The target was the addiction module component from Cytophagia.

Target sequence: MKTLTLEKTVEATVEKLQKLKIQDQLIAELQWCLGSYRYDQNPIGLIEKSSAALGALKAEKEKNSRAVSKKLLADLEKVASA

Starting nanobody (VHH), numbered sequentially along the chain: QVQLVESGGGLVQPGGSLRLSCAASGFTFGDYIMNWVRQPPGKGLEWVSAIFPDGRFTYYADSVEGRFTIIRDNDKKMVYLQMTSLKTEDTAVYYCARVPLHYPDFPPTGIDPEGQGTQVTVSS

Structure prediction before any mutation:
Amino acid sequence: MKTLTLEKTVEATVEKLQKLKIQDQLIAELQWCLGSYRYDQNPIGLIEKSSAALGALKAEKEKNSRAVSKKLLADLEKVASA
Amino acid sequence: QVQLVESGGGLVQPGGSLRLSCAASGFTFGDYIMNWVRQPPGKGLEWVSAIFPDGRFTYYADSVEGRFTIIRDNDKKMVYLQMTSLKTEDTAVYYCARVPLHYPDFPPTGIDPEGQGTQVTVSS
Repeated sequence: MKTLTLEKTVEATVEKLQKLKIQDQLIAELQWCLGSYRYDQNPIGLIEKSSAALGALKAEKEKNSRAVSKKLLADLEKVASA
Repeated sequence: QVQLVESGGGLVQPGGSLRLSCAASGFTFGDYIMNWVRQPPGKGLEWVSAIFPDGRFTYYADSVEGRFTIIRDNDKKMVYLQMTSLKTEDTAVYYCARVPLHYPDFPPTGIDPEGQGTQVTVSS
């Protein structure tokens, strides 16, 4: 996965979680891990926290299929599997 | 040995200001996210603020946002906490603490303090 795509996917994930008003702690953790990633391009924290975000967003899509796009979930799954 | 030495605490009235200092040695200072944590009387540790190695990314607990500023000087291996508009609930022993880059948990209060801390008392 290209580094710009990974960062943009996580940023979009944070934005979606904020709009849904869920997972305040995970949002803070993702932004924290983004800080480390931006510094040295090592995604290890983002990979770990993206797995949790993927689960949360899948659950929201089951409640409302329009809440989260298929593209965002697919991109986030690639980050979590990196 | 890693050493973190806090100083600059004292007794101030509500609304007052203090600047805390932390002198670091025994590790590669520029590789670490530096933090302030505090322990109010009879309570556990509470995370206050963090600053990333290049000094550009700073984070604050909601209770101190807008009143406290974290600063680092990598050449002197110093971390500072400029505190303004102090409140009685800011009374605590303040510690600086380090975490490596990519520490996954936020806030990073799972790291034990390594120094003796500096007492801040805000009392009318």

All structures and outcomes here were predicted by computation, and none was measured in an assay.

The first variant combined G30D, R56S and D105Y on the starting binder, which had no reliable pose from which to read contacts. Predicted affinity increased relative to the start. A defined complex emerged, with the binder's Y105 grazing target E29, W32, E48 and K49, S56 brushing target Y39, and D30 making no steady contact. Removing a carboxylate near two target glutamates may have eased repulsion, although such light contacts hardly explained the gain. This variant became the reference, the design on which further changes were made.

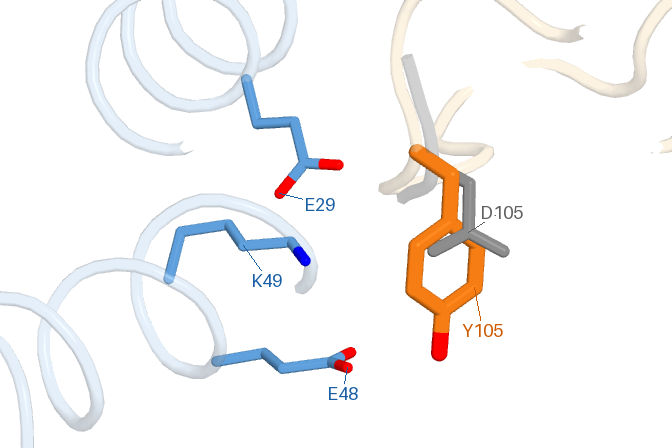
D105Y beside target E29, E48 and K49, with the old side chain gray, the new one orange and target residues blue. Only one of the repeated predictions is pictured each time, with dashes for its possible hydrogen bonds; some don't hold up in repeat predictions, and the text doesn't count them.

P53N and P104L replaced two binder prolines, the first resting against target Y39 and the second against target E48 and K49. Predicted engagement of the target intensified. N53 held no steady contact, L104 lay against target G45, and the pose shifted. The binder's D31 gained packing and a hydrogen bond with target Y39, and its F57 met target Q31, while its F52 left target S36 and Y39 and its D54 left Y39. Releasing two rigid backbone positions plausibly let the loops settle differently. Both changes entered the reference.

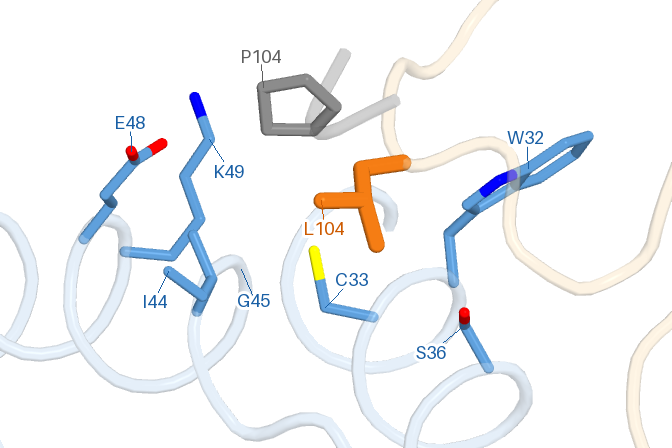
P104L with target W32, C33, S36, I44, G45, E48 and K49.

The next variant carried I33V, P100S and F106Y. The binder's I33 had packed against target W32, P100 had no consistent partner, and F106 had covered target A28, E29 and W32, with a backbone hydrogen bond to Q25. Together the changes yielded a tighter predicted binder. V33 still met W32, S100 remained without a steady contact, and Y106 kept the phenylalanine's interactions while also packing against Q25. The hydroxyl may have extended the ring toward this polar neighbor, though no change was tested alone. All three were carried forward into the reference.

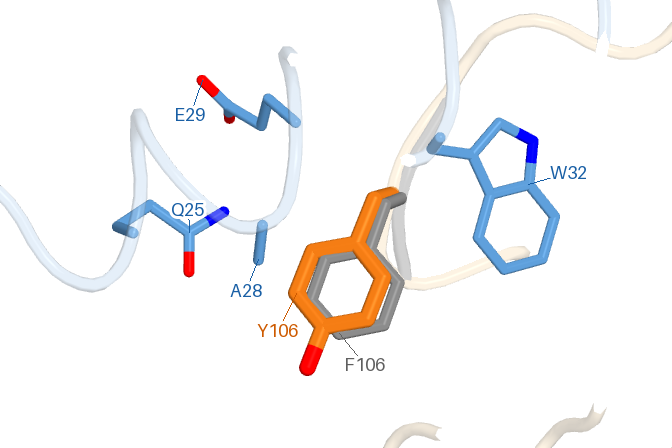
F106Y with target Q25, A28, E29 and W32.

A50Q, F52M and P107Q altered binder residues that had, respectively, touched target W32, lain across W32 and G35, and skimmed Q25. Checked in silico, the variant looked like a severe downgrade. It had no dependable pose, and the reference was kept. Glutamine may have been too long and polar for the space beside the tryptophan, and methionine lacked the flat face that phenylalanine could lay over a helical glycine.

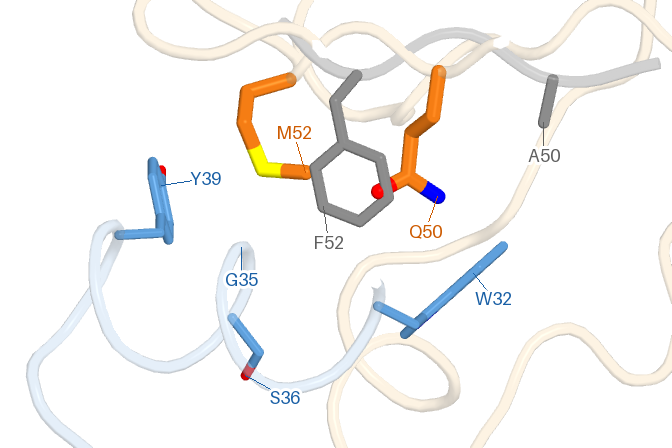
F52M and A50Q with target W32, G35, S36 and Y39.

D30G and L104P restored two starting residues, and Y106P accompanied them. In the reference, D30 had no stable contact, L104 only brushed target W32, C33, S36, I44 and G45, and Y106 spanned target Q25, A28, E29 and W32. The combination greatly hindered predicted binding and was discarded. No convincing complex formed. Because an earlier bound pose had accommodated P104, suspicion fell more on P106, which removed the ring and constrained a backbone that had hydrogen-bonded to Q25.

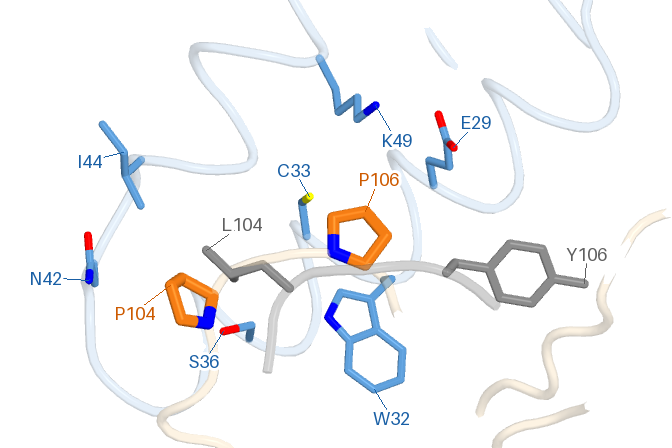
Y106P and L104P with target E29, W32, C33, S36, N42, I44 and K49.

Another variant introduced F52Y, F57S and P108W. The binder's F52 had contacted target W32 and G35, F57 had covered target Q31, L34 and G35, and P108 had leaned on W32. Computed affinity fell far below that of the reference. The binder could no longer be placed with confidence. Serine probably surrendered a broad nonpolar contact, while the two enlarged side chains may have crowded the target tryptophan.

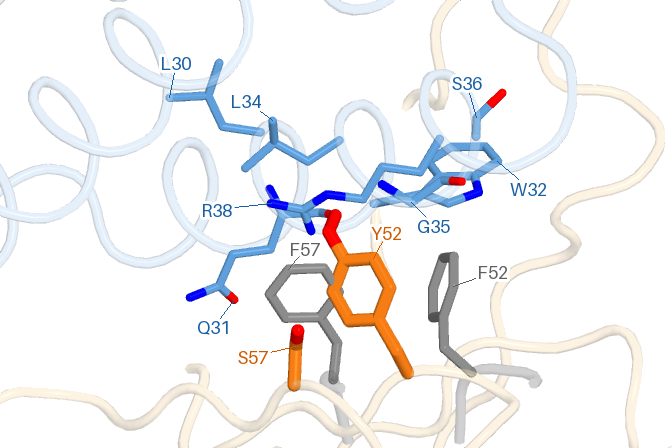
F52Y and F57S with target L30, Q31, W32, L34, G35, S36 and R38.

D31G, F57R and Y59K were then made together. The binder's D31 had hydrogen-bonded to target Y39, F57 had lain on target Q31, L34 and G35, and Y59 had packed against target A28 and W32 while hydrogen-bonding to their backbone. Modelled engagement waned sharply, and the reference stood. No pose was secure. Flexible cations were probably poor substitutes for rings lying flat on a helix, and glycine had no side chain to offer Y39.

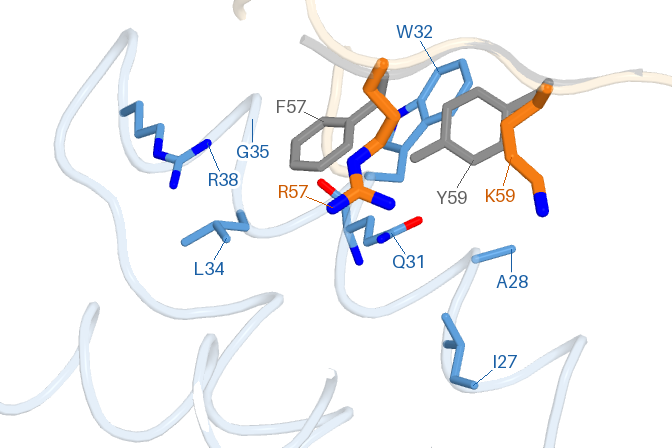
F57R and Y59K laid onto the reference pose, with target I27, A28, Q31, W32, L34, G35 and R38.

V99F, P107N and P108I all fell in the binder's long third loop. V99 had lightly touched target W32 and P107 target Q25, whereas P108 had packed against W32. The changes yielded a much looser predicted binder and were not kept. With its placement unresolved, the cause could only be inferred: losing consecutive prolines may have slackened the loop next to Y106, and phenylalanine may not have fitted where valine had.

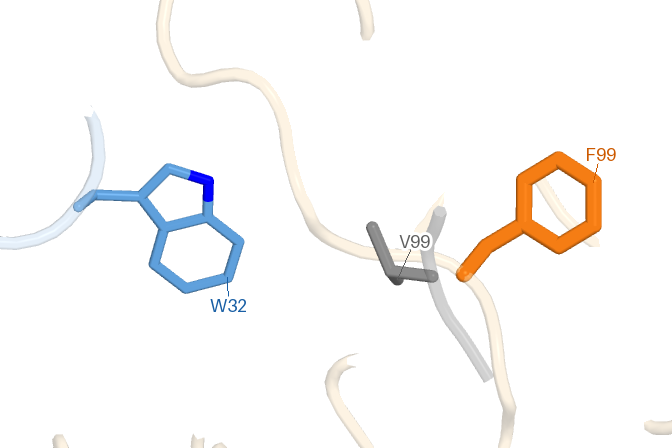
V99F laid onto the reference pose, beside target W32.

The following variant joined F57Y and L101P with the reversion Y106F. The binder's F57 had met target Q31, L34 and G35, and Y106 target Q25, A28, E29 and W32. L101 had packed against target Y39 and made a backbone hydrogen bond to target S36. By computation this was a large downgrade, and the reference remained. No trustworthy pose resulted. Since F106 had served in earlier complexes, likelier causes were proline distorting the backbone near S36 or the added hydroxyl at position 57.

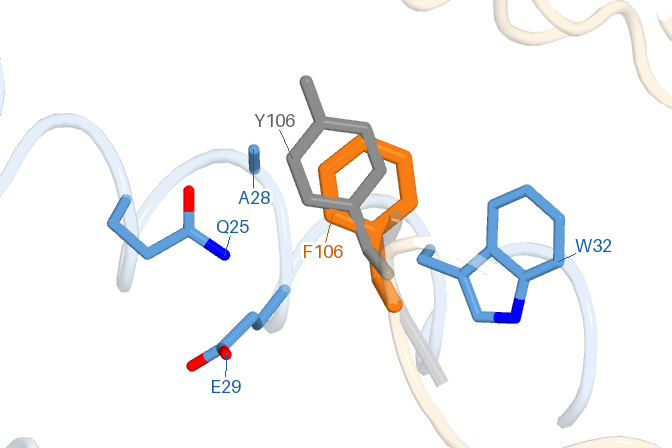
Y106F with target Q25, A28, E29 and W32.

Y59M and P108L changed two binder residues that had both lain against target W32. Y59 had also touched target A28 and hydrogen-bonded to the target backbone. The pair strongly hindered predicted binding and was dropped. The complex lost its definition even though both replacements were hydrophobic. This suggested that nonpolar character alone was insufficient around W32, and that ring shape, the tyrosine's hydrogen bonding or the proline's rigidity mattered.

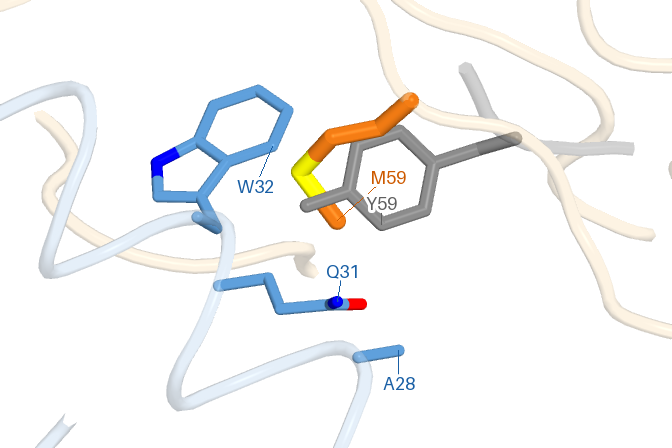
Y59M with target A28, Q31 and W32.

Y103F, L104D and Y106D came next. The binder's Y103 had formed a backbone hydrogen bond to target W32, L104 had sat loosely near target W32, C33, S36, I44 and G45, and Y106 had covered target Q25, A28, E29 and W32. Predicted affinity decreased steeply relative to the reference. No reliable arrangement was found. Phenylalanine could in principle have kept a backbone bond, so the aspartates seemed more suspect, bringing charge to a largely nonpolar patch and to the neighborhood of E29.

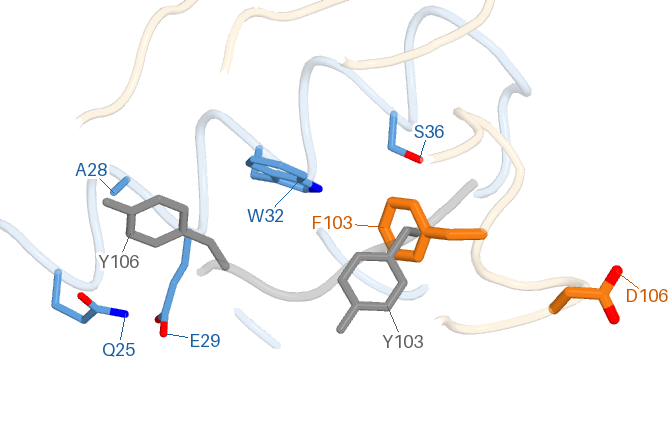
Y106D and Y103F laid onto the reference pose, with target Q25, A28, E29, W32 and S36.

Y106S and P107A replaced adjacent binder residues. The tyrosine had reached from target Q25 across A28 and E29 to W32, while the proline had merely grazed Q25. Computed engagement weakened greatly, and neither change was retained. The variant had no settled pose. Serine preserved a hydroxyl but not the ring, consistent with a need for aromatic surface at position 106, although added flexibility at position 107 could also have contributed.

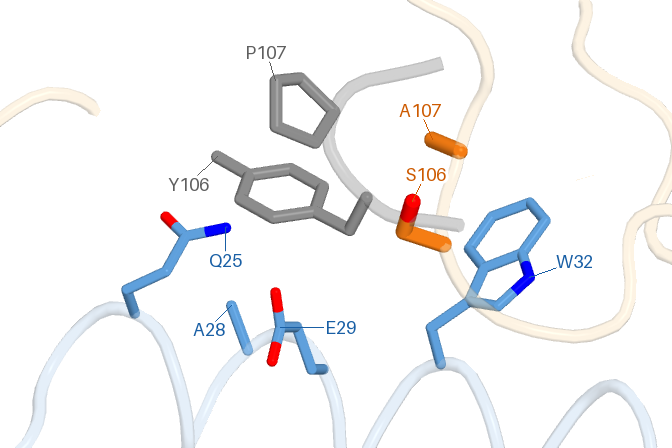
Y106S and P107A with target Q25, A28, E29 and W32.

D31E, F52L and P107N affected the binder's hydrogen bond to target Y39, its packing over target W32 and G35, and its faint contact with target Q25, respectively. They yielded a binder predicted to be far looser than the reference. Its position on the target was uncertain. Glutamate kept the charge but lengthened the reach, and leucine stayed nonpolar but was not flat, so geometry may have mattered more than chemical class. The lost proline was an equally possible cause.

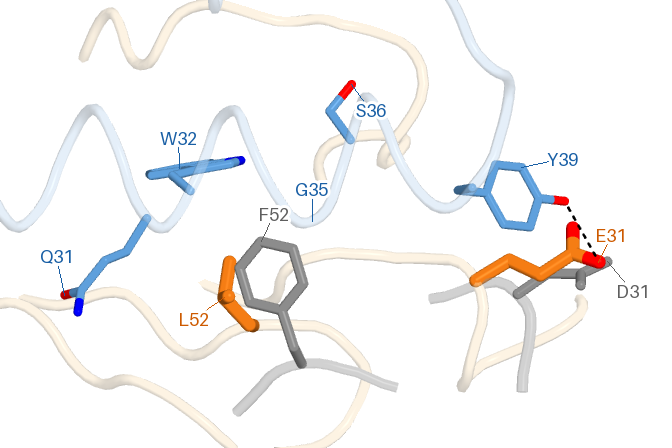
F52L and D31E with target Q31, W32, G35, S36 and Y39.

A further variant bore F52Y, L101W and P108D. The binder's F52 and P108 had both contacted target W32, with F52 also over G35, and L101 had engaged target S36 and Y39. In silico, it looked like a major downgrade and was set aside. No clear binding mode survived. Aspartate would have put a charge against the tryptophan, and the larger residues at positions 52 and 101 may have exceeded the available room.

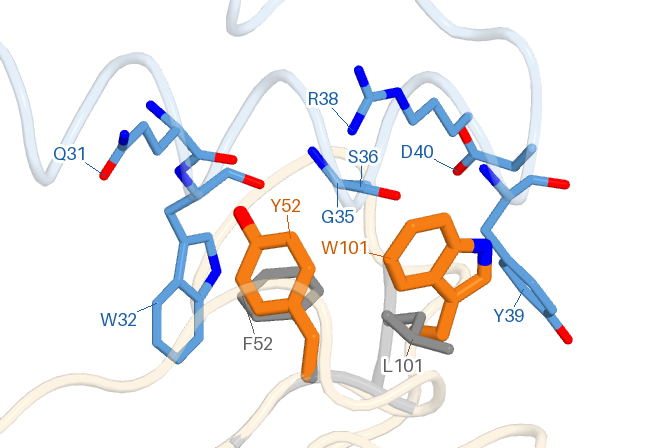
F52Y and L101W laid onto the reference pose, with target Q31, W32, G35, S36, R38, Y39 and D40.

A50I, F57D and H102T were applied as a group. The binder's A50 had abutted target W32, F57 had covered target Q31, L34 and G35, and H102 had packed against target Y39 and D40, hydrogen-bonding to the latter. The group severely hindered modelled binding, leaving the reference in place. No pose could be trusted. Isoleucine may have crowded W32, aspartate was ill suited to covering a leucine and a glycine, and threonine was perhaps too short to reach D40.

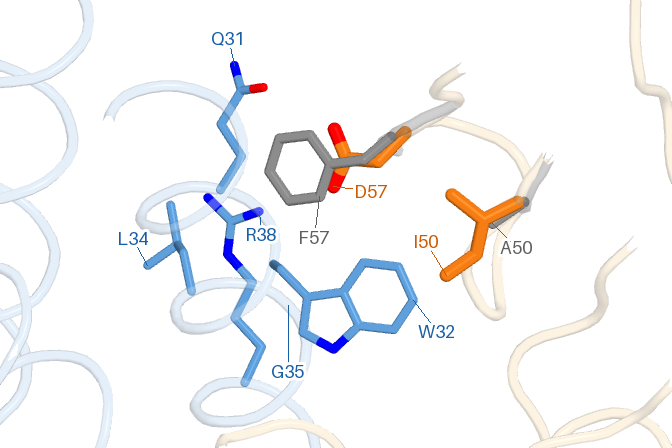
F57D and A50I laid onto the reference pose, with target Q31, W32, L34, G35 and R38.

Y103D and L104P altered the binder segment in which Y103 had made its backbone hydrogen bond to target W32 and L104 had skirted target W32, C33, S36, I44 and G45. Predicted affinity dropped far below that of the reference. The variant lacked a credible pose. Proline had been tolerated at position 104 earlier, so the exchange of an aromatic ring for a charge at 103, or its pairing with proline, may have disturbed the loop.

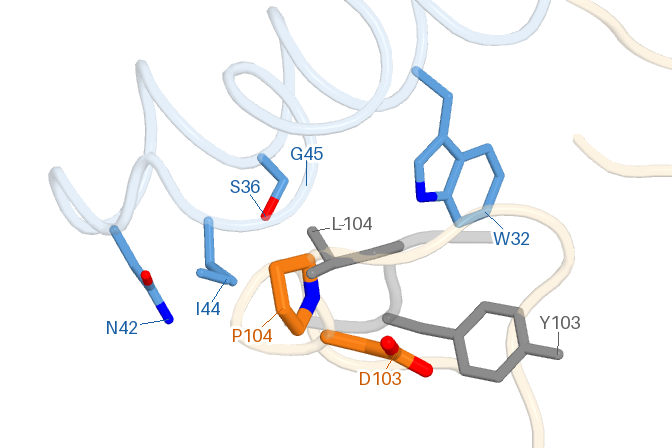
L104P and Y103D with target W32, S36, N42, I44 and G45.

The best design overall was therefore the third variant, carrying G30D, I33V, P53N, R56S, P100S, P104L, D105Y and F106Y. It had a confidently modelled interface and was predicted to bind far better than the start.

Final sequence: QVQLVESGGGLVQPGGSLRLSCAASGFTFDDYVMNWVRQPPGKGLEWVSAIFNDGSFTYYADSVEGRFTIIRDNDKKMVYLQMTSLKTEDTAVYYCARVSLHYLYYPPTGIDPEGQGTQVTVSS

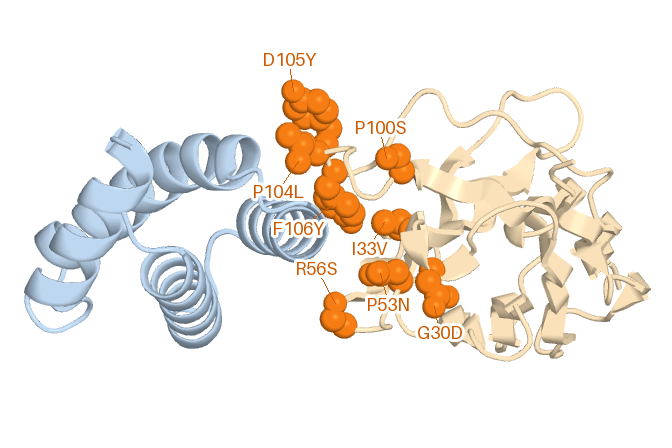
The whole final complex, with the target pale blue, the binder pale orange and side chains that differ from the start as orange spheres.

The predictions favored a binder that surrounded target W32 with closely fitted side chains: small nonpolar ones at V33 and A50, aromatic rings at F52, Y59 and Y106, and proline at position 108. Along the same helix, the binder's F57 covered target Q31, L34 and G35. At one end, the binder's D31, L101 and H102 supplied a short acid, an aliphatic chain and a polar ring around target Y39, with H102 also bonding to D40. At the other, Y106 reached target Q25. Backbone hydrogen bonds from binder positions 101, 103 and 106 held the long loop against this surface.

The predictions disfavored variants that traded interface rings for small, flexible or charged residues, added bulk or charge around target W32, put proline at binder position 101 or 106, or removed it from 107 or 108. Because every variant combined changes, these preferences were inferred from groups, and none was established for a single residue.